Biochemist: The target is a DUF3617 domain-containing protein from Henriciella, possibly just one domain of it: MRLKTLAAATALTLFLGGTAAAQGLSVQPGEWRTESRMTGTMQAQGMSMNLPGQTHSSTQCISEEDATFSPDQLAEDGCTTSNVQSTDDSISFDLTCTQQGATINGSMKVSASDGGKTVDGTMNLNGSVPGGGKLDMKGDFSGSHVGACSS

The starting design is a 67-residue minibinder: EEKEKKLKALKAMRDAAKFLISVAAKALESMSKKGGPMFVPAALPFVQPLAKLVEELEEEIEEEEEE

Computed backbone of the complex, before any changes:
Amino acid sequence: MRLKTLAAATALTLFLGGTAAAQGLSVQPGEWRTESRMTGTMQAQGMSMNLPGQTHSSTQCISEEDATFSPDQLAEDGCTTSNVQSTDDSISFDLTCTQQGATINGSMKVSASDGGKTVDGTMNLNGSVPGGGKLDMKGDFSGSHVGACSS
Amino acid sequence: EEKEKKLKALKAMRDAAKFLISVAAKALESMSKKGGPMFVPAALPFVQPLAKLVEELEEEIEEEEEE
């Protein structure tokens, strides 16, 4: 451990995370429209199938309280986040969840632009279960602020 | 035989997909509670293809069992 002179940099990263209440990615609150696309495969018992590819869109209202995403909120009940890296307008991280022998590994990278009114991101997800079932998925998404919430 | 092997593989695929859905759904629920709800609509599309696959597999399993 002390052979690595970068230990001070690691501690500094931890302190920055502890002092920044907005560590993560912040966006403009309001009504948001998101679109995503995904592909993947699943394997079990020597059978392999492509998942039905889909493009999805949705809208939702994001309150000011919910307008900041922090990946360390995901570190609960068998999930661990790691390699969290953030800038003023981006965040990336890895996620590992293990439950009842199943493992899900994922990574996400998200960028915000236009003053927090646009996001773009990519996601990868790999899963395995006892008995040899395997999932491999990847996708991308984008979102934009479209106005005030309609309520 | 061939039908029995196919049916076993279909059921194993369905069960694996259902299990992965339940694990992913718990992760998404935690995400939605703790400052991440804007990303739930972007992450749900990873669960929905698994759910659609389960529906298709259950239909195919029923067809194989009915003969």
């Amino acid at each position: 451990m002390r052979l690595k002179t970068l230990a001070a940099a690691t501690a500094l990263t931890l302190f920055l995370g502890g002092t920044a209440a907005a560590q993560g990615l912040s966006v403009q609150p309001g009504e948001w429209r998101t679109e995503s696309r995904m592909t993947g495969t699943m394997q079990a018992q020597g059978m392999s199938m492509n998942l039905p590819g889909q493009t999805h869109s949705s809208t939702q209202c994001i309150s000011e309280e919910d307008a900041t995403f922090s990946p360390d909120q995901l570190a609960e009940d068998g999930c661990t986040t790691s390699n969290v890296q953030s800038t003023d307008d981006s965040i990336s991280f890895d996620l590992t969840c293990t439950q009842q022998g199943a493992t899900i590994n994922g990574s996400m990278k998200v960028s915000a632009s236009d003053g927090g009114k646009t996001v773009d991101g990519t996601m990868n997800l790999n899963g395995s279960v006892p008995g040899g079932g395997k999932l491999d998925m990847k996708g991308d998404f984008s979102g934009s602020h479209v106005g005030a919430c309609s309520s | 035989e061939e039908k029995e092997k196919k049916l076993k593989a279909l059921k194993a695929m369905r069960d694996a997909a259902k299990f992965l859905i339940s694990v992913a759904a718990k992760a998404l629920e935690s995400m939605s509670k703790k400052g991440g709800p804007m990303f739930v609509p972007a992450a749900l599309p990873f669960v929905q293809p698994l759910a659609k696959l389960v529906e298709e597999l259950e239909e195919e399993i029923e067809e194989e069992e009915e003969e």

How does it sit?

Structural biologist: All structures and effects here are computed, each effect resting on how a prediction rates the interface, and nothing is measured. The binder lays two helices across a surface made largely of strands. On helix 1, M13 lies against target M42, M47 and M49, and L20 against target V129 and L135. On helix 2, F39 meets target F69, V110 and F141, while F46 covers target M38, M123 and M137. This design is our initial reference.

Biochemist: Trial 1 swaps K34W, G35Q and L53H into the binder. Should that be considered a gain-of-binding variant?

Structural biologist: No, it is predicted to lose binding. No reliable pose emerges, so the new contacts are unknown. Loop residue K34 had a salt bridge with target E76, G35 only grazed the target, and L53 lay against target M42, M49 and L51. Losing the charge or putting histidine on a greasy patch could each hurt.

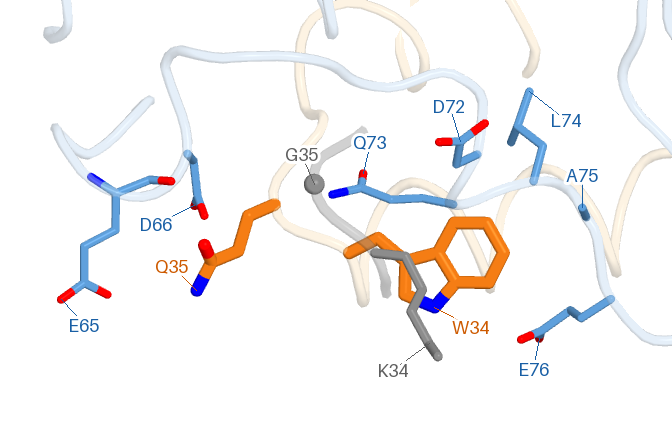
K34W and G35Q near target D66, Q73 and E76, with old side chains gray, new ones orange and target residues blue. In every panel, a dashed line is a polar contact in that particular model; the description keeps to bonds found in a majority of the models.

Biochemist: Do A17V, A24V and L50R in trial 2 reduce binding?

Structural biologist: Yes, they are predicted to reduce it, and again the pose is uncertain. A17 touched target M42, and A24 had no consistent partner. L50 rested on target L51 and L135, where burying arginine's charge would plausibly be costly, though the valines may contribute.

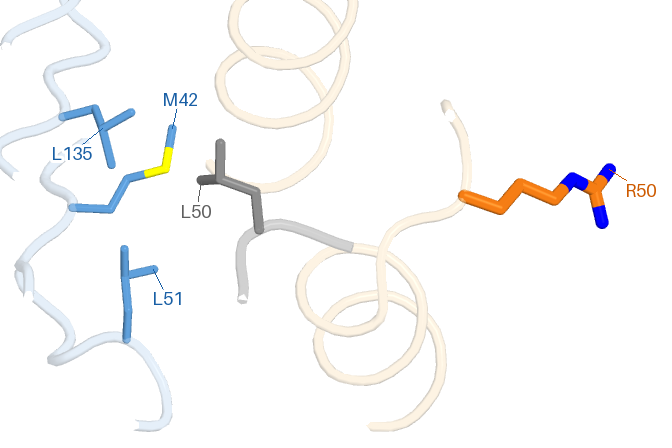
L50R, laid onto the earlier design's pose, with target M42, L51 and L135.

Biochemist: Is trial 3, with A27L, M38F and P49S, better, worse or the same as the reference?

Structural biologist: Far better, as modelled, so it becomes the reference. The binder's M38 reached target V27 and I62; phenylalanine adds W32, T34, V119 and F141, apparently filling a hydrophobic pocket. L27 starts to brush the target, and S49 trades proline's contacts with target M38 and M137 for L51 and a hydrogen bond to the P52 backbone. No swap can take sole credit.

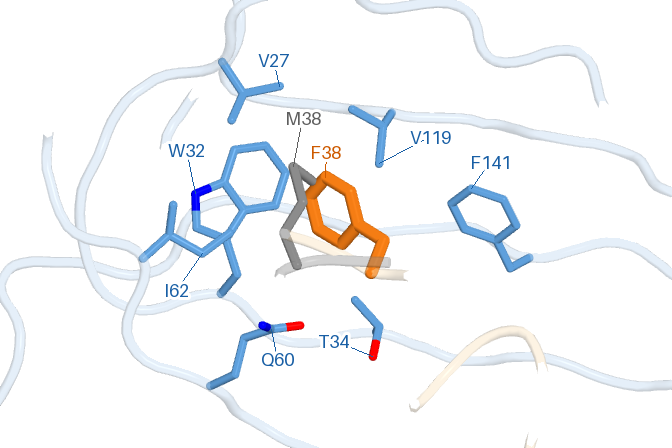
M38F among target V27, W32, I62 and F141.

Biochemist: Tell me if L10E, M31F and F38P compromise binding in trial 4.

Structural biologist: Yes, predicted binding is compromised. Positions 10 and 31 still touch target M47 and L74, respectively, but proline at 38 retains only target I62. The emptied pocket is the likeliest cause.

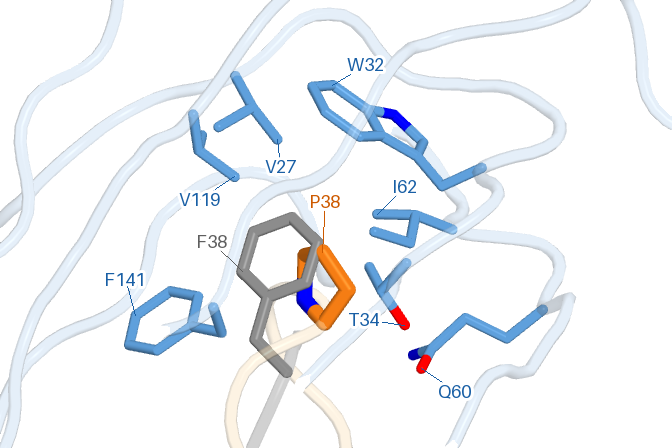
F38P with target V27, W32, I62 and F141.

Biochemist: Does L53F alone enhance binding in trial 5?

Structural biologist: Yes, it enhances predicted binding and is carried forward. The ring on helix 2 keeps leucine's contacts with target M42, M49 and L51 and adds P52. A broader nonpolar face seems to suit this patch.

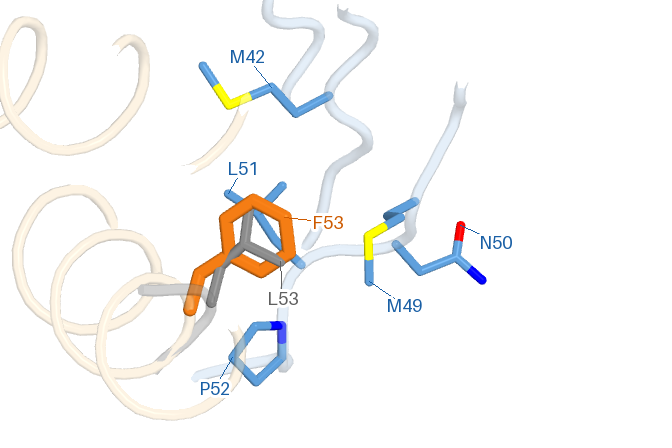
L53F against target M42, M49, L51 and P52.

Biochemist: Is binding lower or higher after F38I and F53M in trial 6?

Structural biologist: Lower in the prediction, so both rings stay. I38 loses target T34, V119 and F141, and M53 loses target P52. Both remain hydrophobic, which suggests that size and shape matter too.

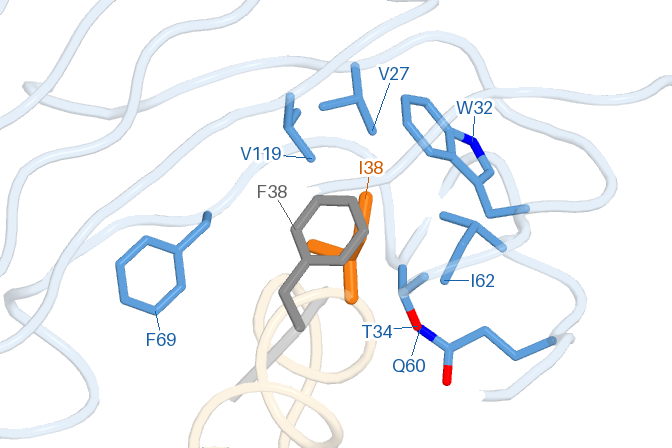
F38I with target V27, W32, I62 and V119.

Biochemist: Would trial 7, A12E with L44T, count as a gain of binding?

Structural biologist: No, the computed effect is neutral, and neither is kept. E12 adds a hydrogen bond to target Q45, which alanine already touched, and T44 meets target H56 as leucine did.

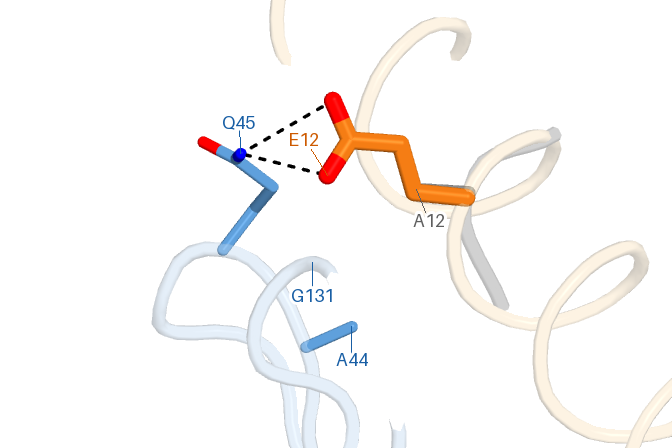
A12E beside target A44 and Q45.

Biochemist: Do F39L and P41R reduce binding in trial 8?

Structural biologist: Yes, modelled binding falls. L39 keeps target F69 and L74 and exchanges Q73 for M108. R41 hydrogen-bonds to target Q60, but position 41's backbone bond to target S36 is gone. Losing the aromatic ring or proline's rigidity might be responsible.

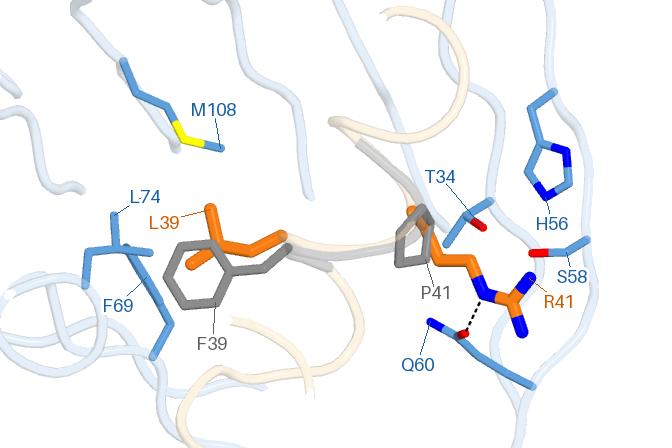
P41R and F39L with target Q60, F69, L74 and M108.

Biochemist: How does trial 9, M13L with L20Y, compare with the reference?

Structural biologist: It is predicted to be better and takes over. L13 keeps methionine's partners. Y20 retains target V129 and L135, adds M42, and hydrogen-bonds to the backbone of target G127, S128, G133 and L135. Tyrosine's pairing of a ring with a polar tip probably explains the gain, though it isn't tested alone.

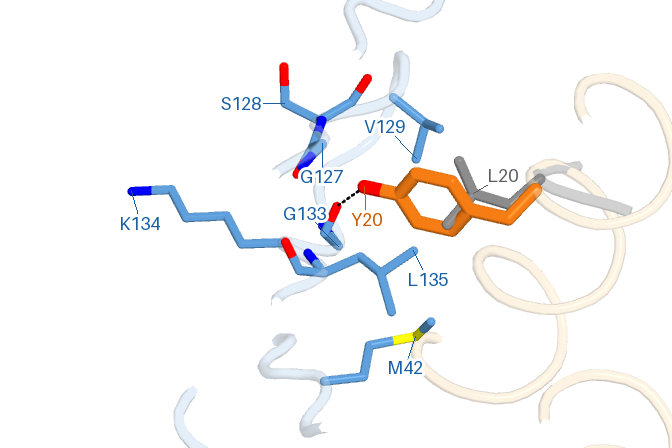
L20Y with target M42, G127, V129 and L135.

Biochemist: Tell me whether F19K, P37V and S49G compromise binding in trial 10.

Structural biologist: They don't; they strengthen it in the model, and all are kept. Yet K19 loses target Q100 and P130, V37 loses target I62 and F69 while keeping its backbone bond to Q60, and G49 merely grazes the surface. The binder's Y20 and V23 gain target I104 and C97, respectively, but the contacts don't clearly explain the improvement.

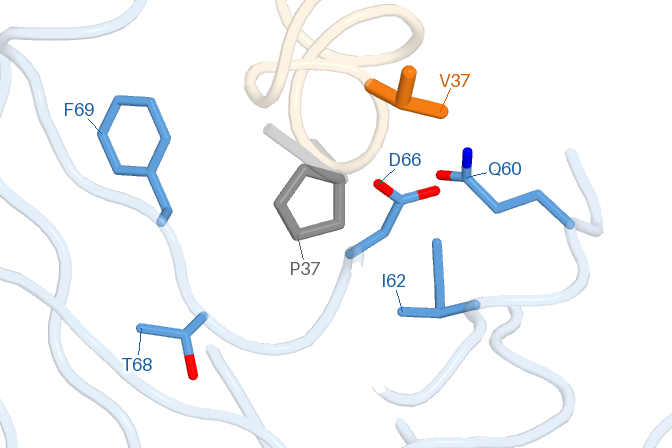
P37V near target Q60, I62 and F69.

Biochemist: Do A16S and V23I enhance binding in trial 11?

Structural biologist: Yes, binding is expected to improve, making this the reference. Alanine at 16 hardly met the target, whereas serine hydrogen-bonds to the backbone of target G133. I23 keeps valine's partners, target C97, Q99, A102 and I104, perhaps fitting more snugly. Either swap could be responsible.

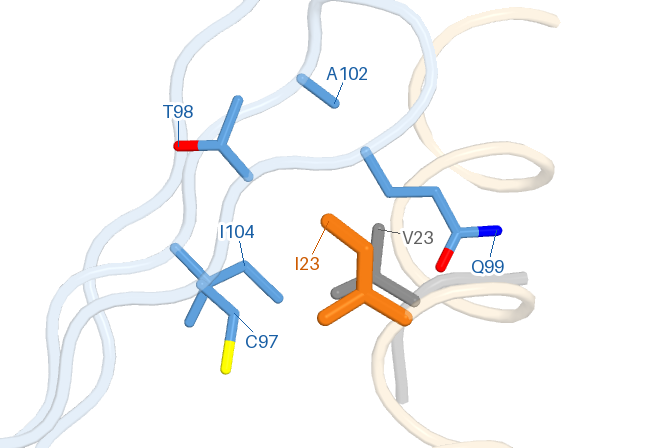
V23I against target C97, Q99, A102 and I104.

Biochemist: In trial 12, is binding lower or higher after E56M?

Structural biologist: Neither; it is predicted to be essentially the same, so E56 stays. Both side chains rest on target P52, suggesting that charge matters little at this spot on helix 2.

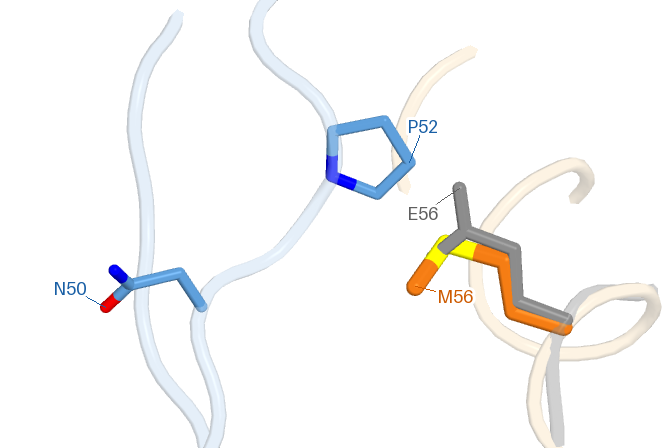
E56M beside target N50 and P52.

Biochemist: Should trial 13, with I23L, F38A and F39Y, be considered a gain-of-binding variant?

Structural biologist: No, it loses computed binding. L23 and Y39 keep their predecessors' partners, but A38 holds only target I62, losing V27, W32 and V119. The vacated pocket is again suspect, although tyrosine's hydroxyl may also sit poorly among nonpolar neighbors.

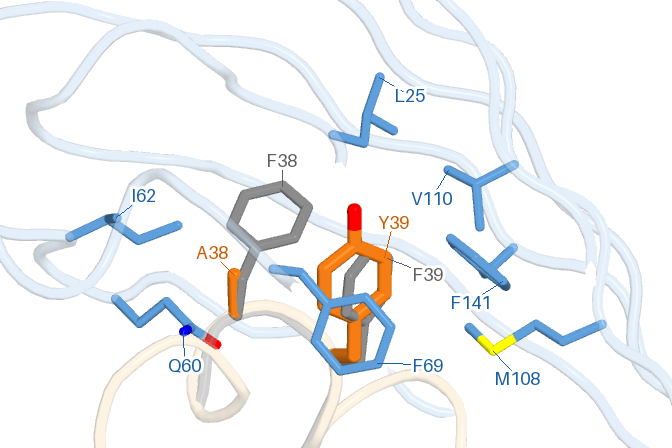
F39Y and F38A with target I62, F69, V110 and F141.

Biochemist: Do L27V and L50F reduce binding in trial 14?

Structural biologist: Yes, a reduction is predicted. On helix 1, L27 reaches target C79, L95 and C97, while the shorter valine reaches only L95. F50 meets target L51, L135 and M137 just as leucine does, so its extra bulk finds no new partner. Lost reach or crowding could explain the drop.

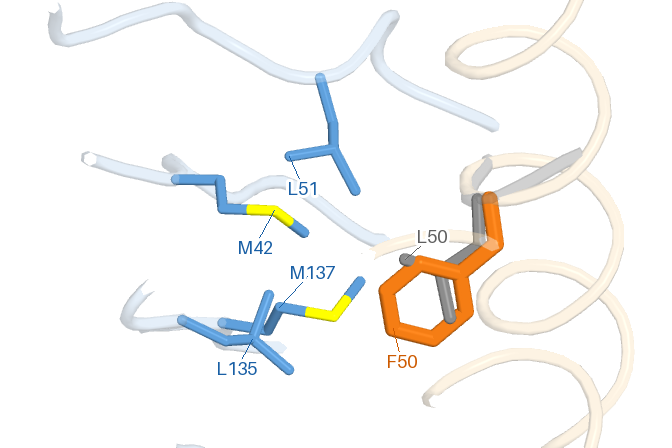
L50F against target L51, L135 and M137.

Biochemist: Is trial 15, with K8R, A12E and F46H, better, worse or the same?

Structural biologist: The same, as computed, so the reference stands. Position 8 only skims target Q45 either way, and E12 leans on target A44 and G132. H46 loses target K138 and G139 but still covers M38, M123, L125 and M137, so a smaller ring appears tolerable.

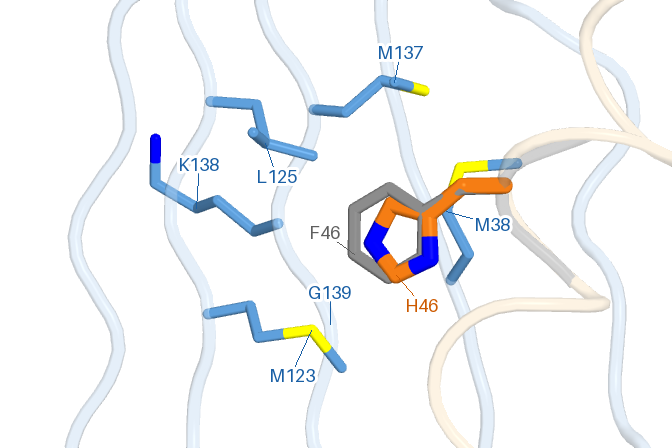
F46H over target M38, M123, L125 and M137.

Biochemist: Tell me if A12E by itself compromises binding in trial 16.

Structural biologist: No, predicted binding is intact but no better, so alanine stays. Glutamate turns a glancing contact into a hydrogen bond with target Q45 and touches G132. At the rim, such a bond probably just replaces one with water.

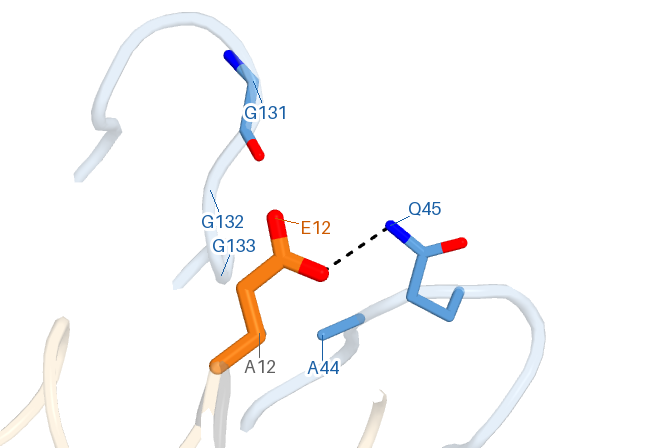
A12E near target Q45 and G132.

Biochemist: Does G36L enhance binding in trial 17?

Structural biologist: No, it reduces modelled binding. Glycine, near the start of helix 2, makes a backbone hydrogen bond to target Q73. Leucine presses against target Q73 and L74 instead, while the binder's L27 loses target C79 and C97. The added bulk seems to nudge helix 1 out of place.

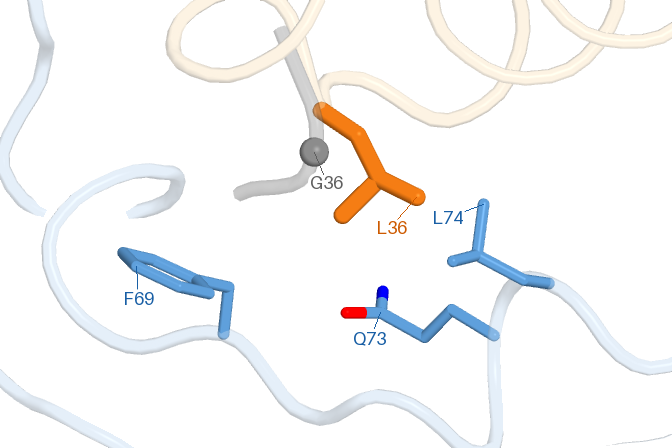
G36L beside target F69, Q73 and L74.

Biochemist: Is binding lower or higher after L13Y, K33R and Q48N in trial 18?

Structural biologist: Lower, by prediction. Y13 adds hydrogen bonds to the backbone of target M47 and S48, but the binder's K6 and L10 lose target M47, and A17 loses target M42, hinting that the ring displaces its neighbors. R33 preserves the salt bridge with target E76, while the shorter N48 slips back from target Q54. The blame can't be separated.

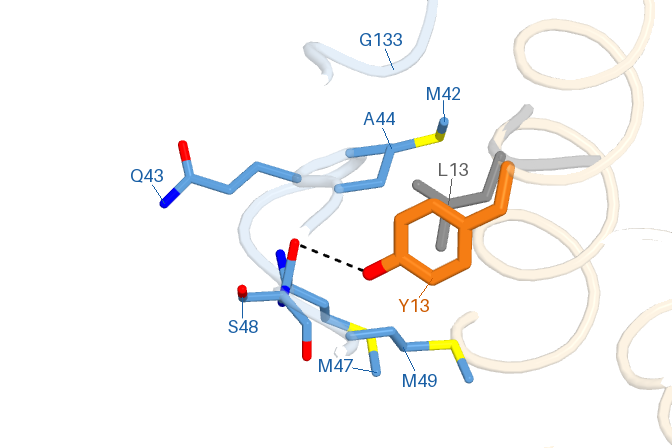
L13Y with target M42, M47, S48 and M49.

Biochemist: Would K8R with A12E in trial 19 count as a gain of binding?

Structural biologist: No, the prediction is neutral, and neither is kept. R8 still only grazes target Q45, and E12 rests on target A44 and G132. This matches trial 15, supporting the idea that F46H made little difference there.

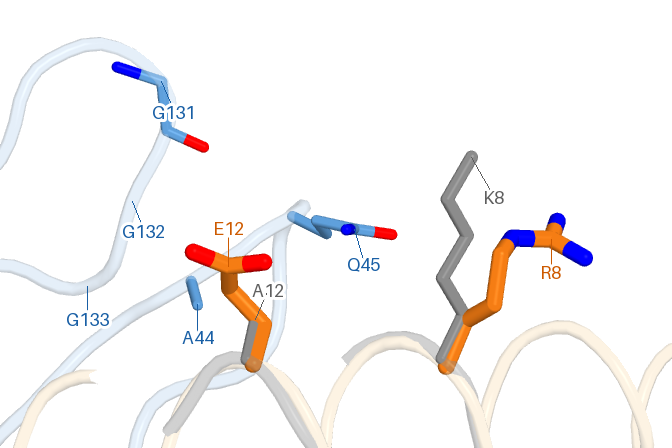
A12E and K8R near target A44, Q45 and G132.

Biochemist: Which design is best overall?

Structural biologist: The one from trial 11, with a confidently modelled interface and far better predicted binding than the start. It carries M13L, A16S, F19K, L20Y, V23I, A27L, P37V, M38F, P49G and L53F: EEKEKKLKALKALRDSAKKYISIAAKLLESMSKKGGVFFVPAALPFVQGLAKFVEELEEEIEEEEEE

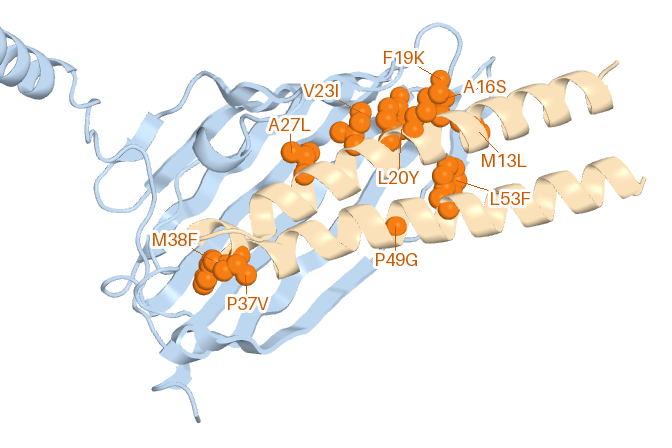
The final complex, with the target pale blue, the binder pale orange and side chains that differ from the start as orange spheres.

Biochemist: So what does this target want from a binder?

Structural biologist: The predictions favor fitted hydrophobic side chains along both helices. Helix 2 does best with phenylalanine at 38, in the pocket of target V27, W32, I62 and V119, and at 53, over target M42, M49, L51 and P52. F39, a ring at 46 and leucine at 50 cover the surface between. On helix 1, the favored set is L13, I23 and L27 for packing, with Y20 and S16 bonding to the target's backbone around G127 to G133.

They argue against shrinking 27, 38 or 53, adding bulk at 36, putting large aromatics at 13 or 50, and placing charged or polar groups at 50 or 53, while the swaps tried at 8, 12, 44 and 56 offer little. Most of these preferences are inferred from combined swaps; the benefit of phenylalanine at 53 and the cost of leucine at 36 are each predicted on their own.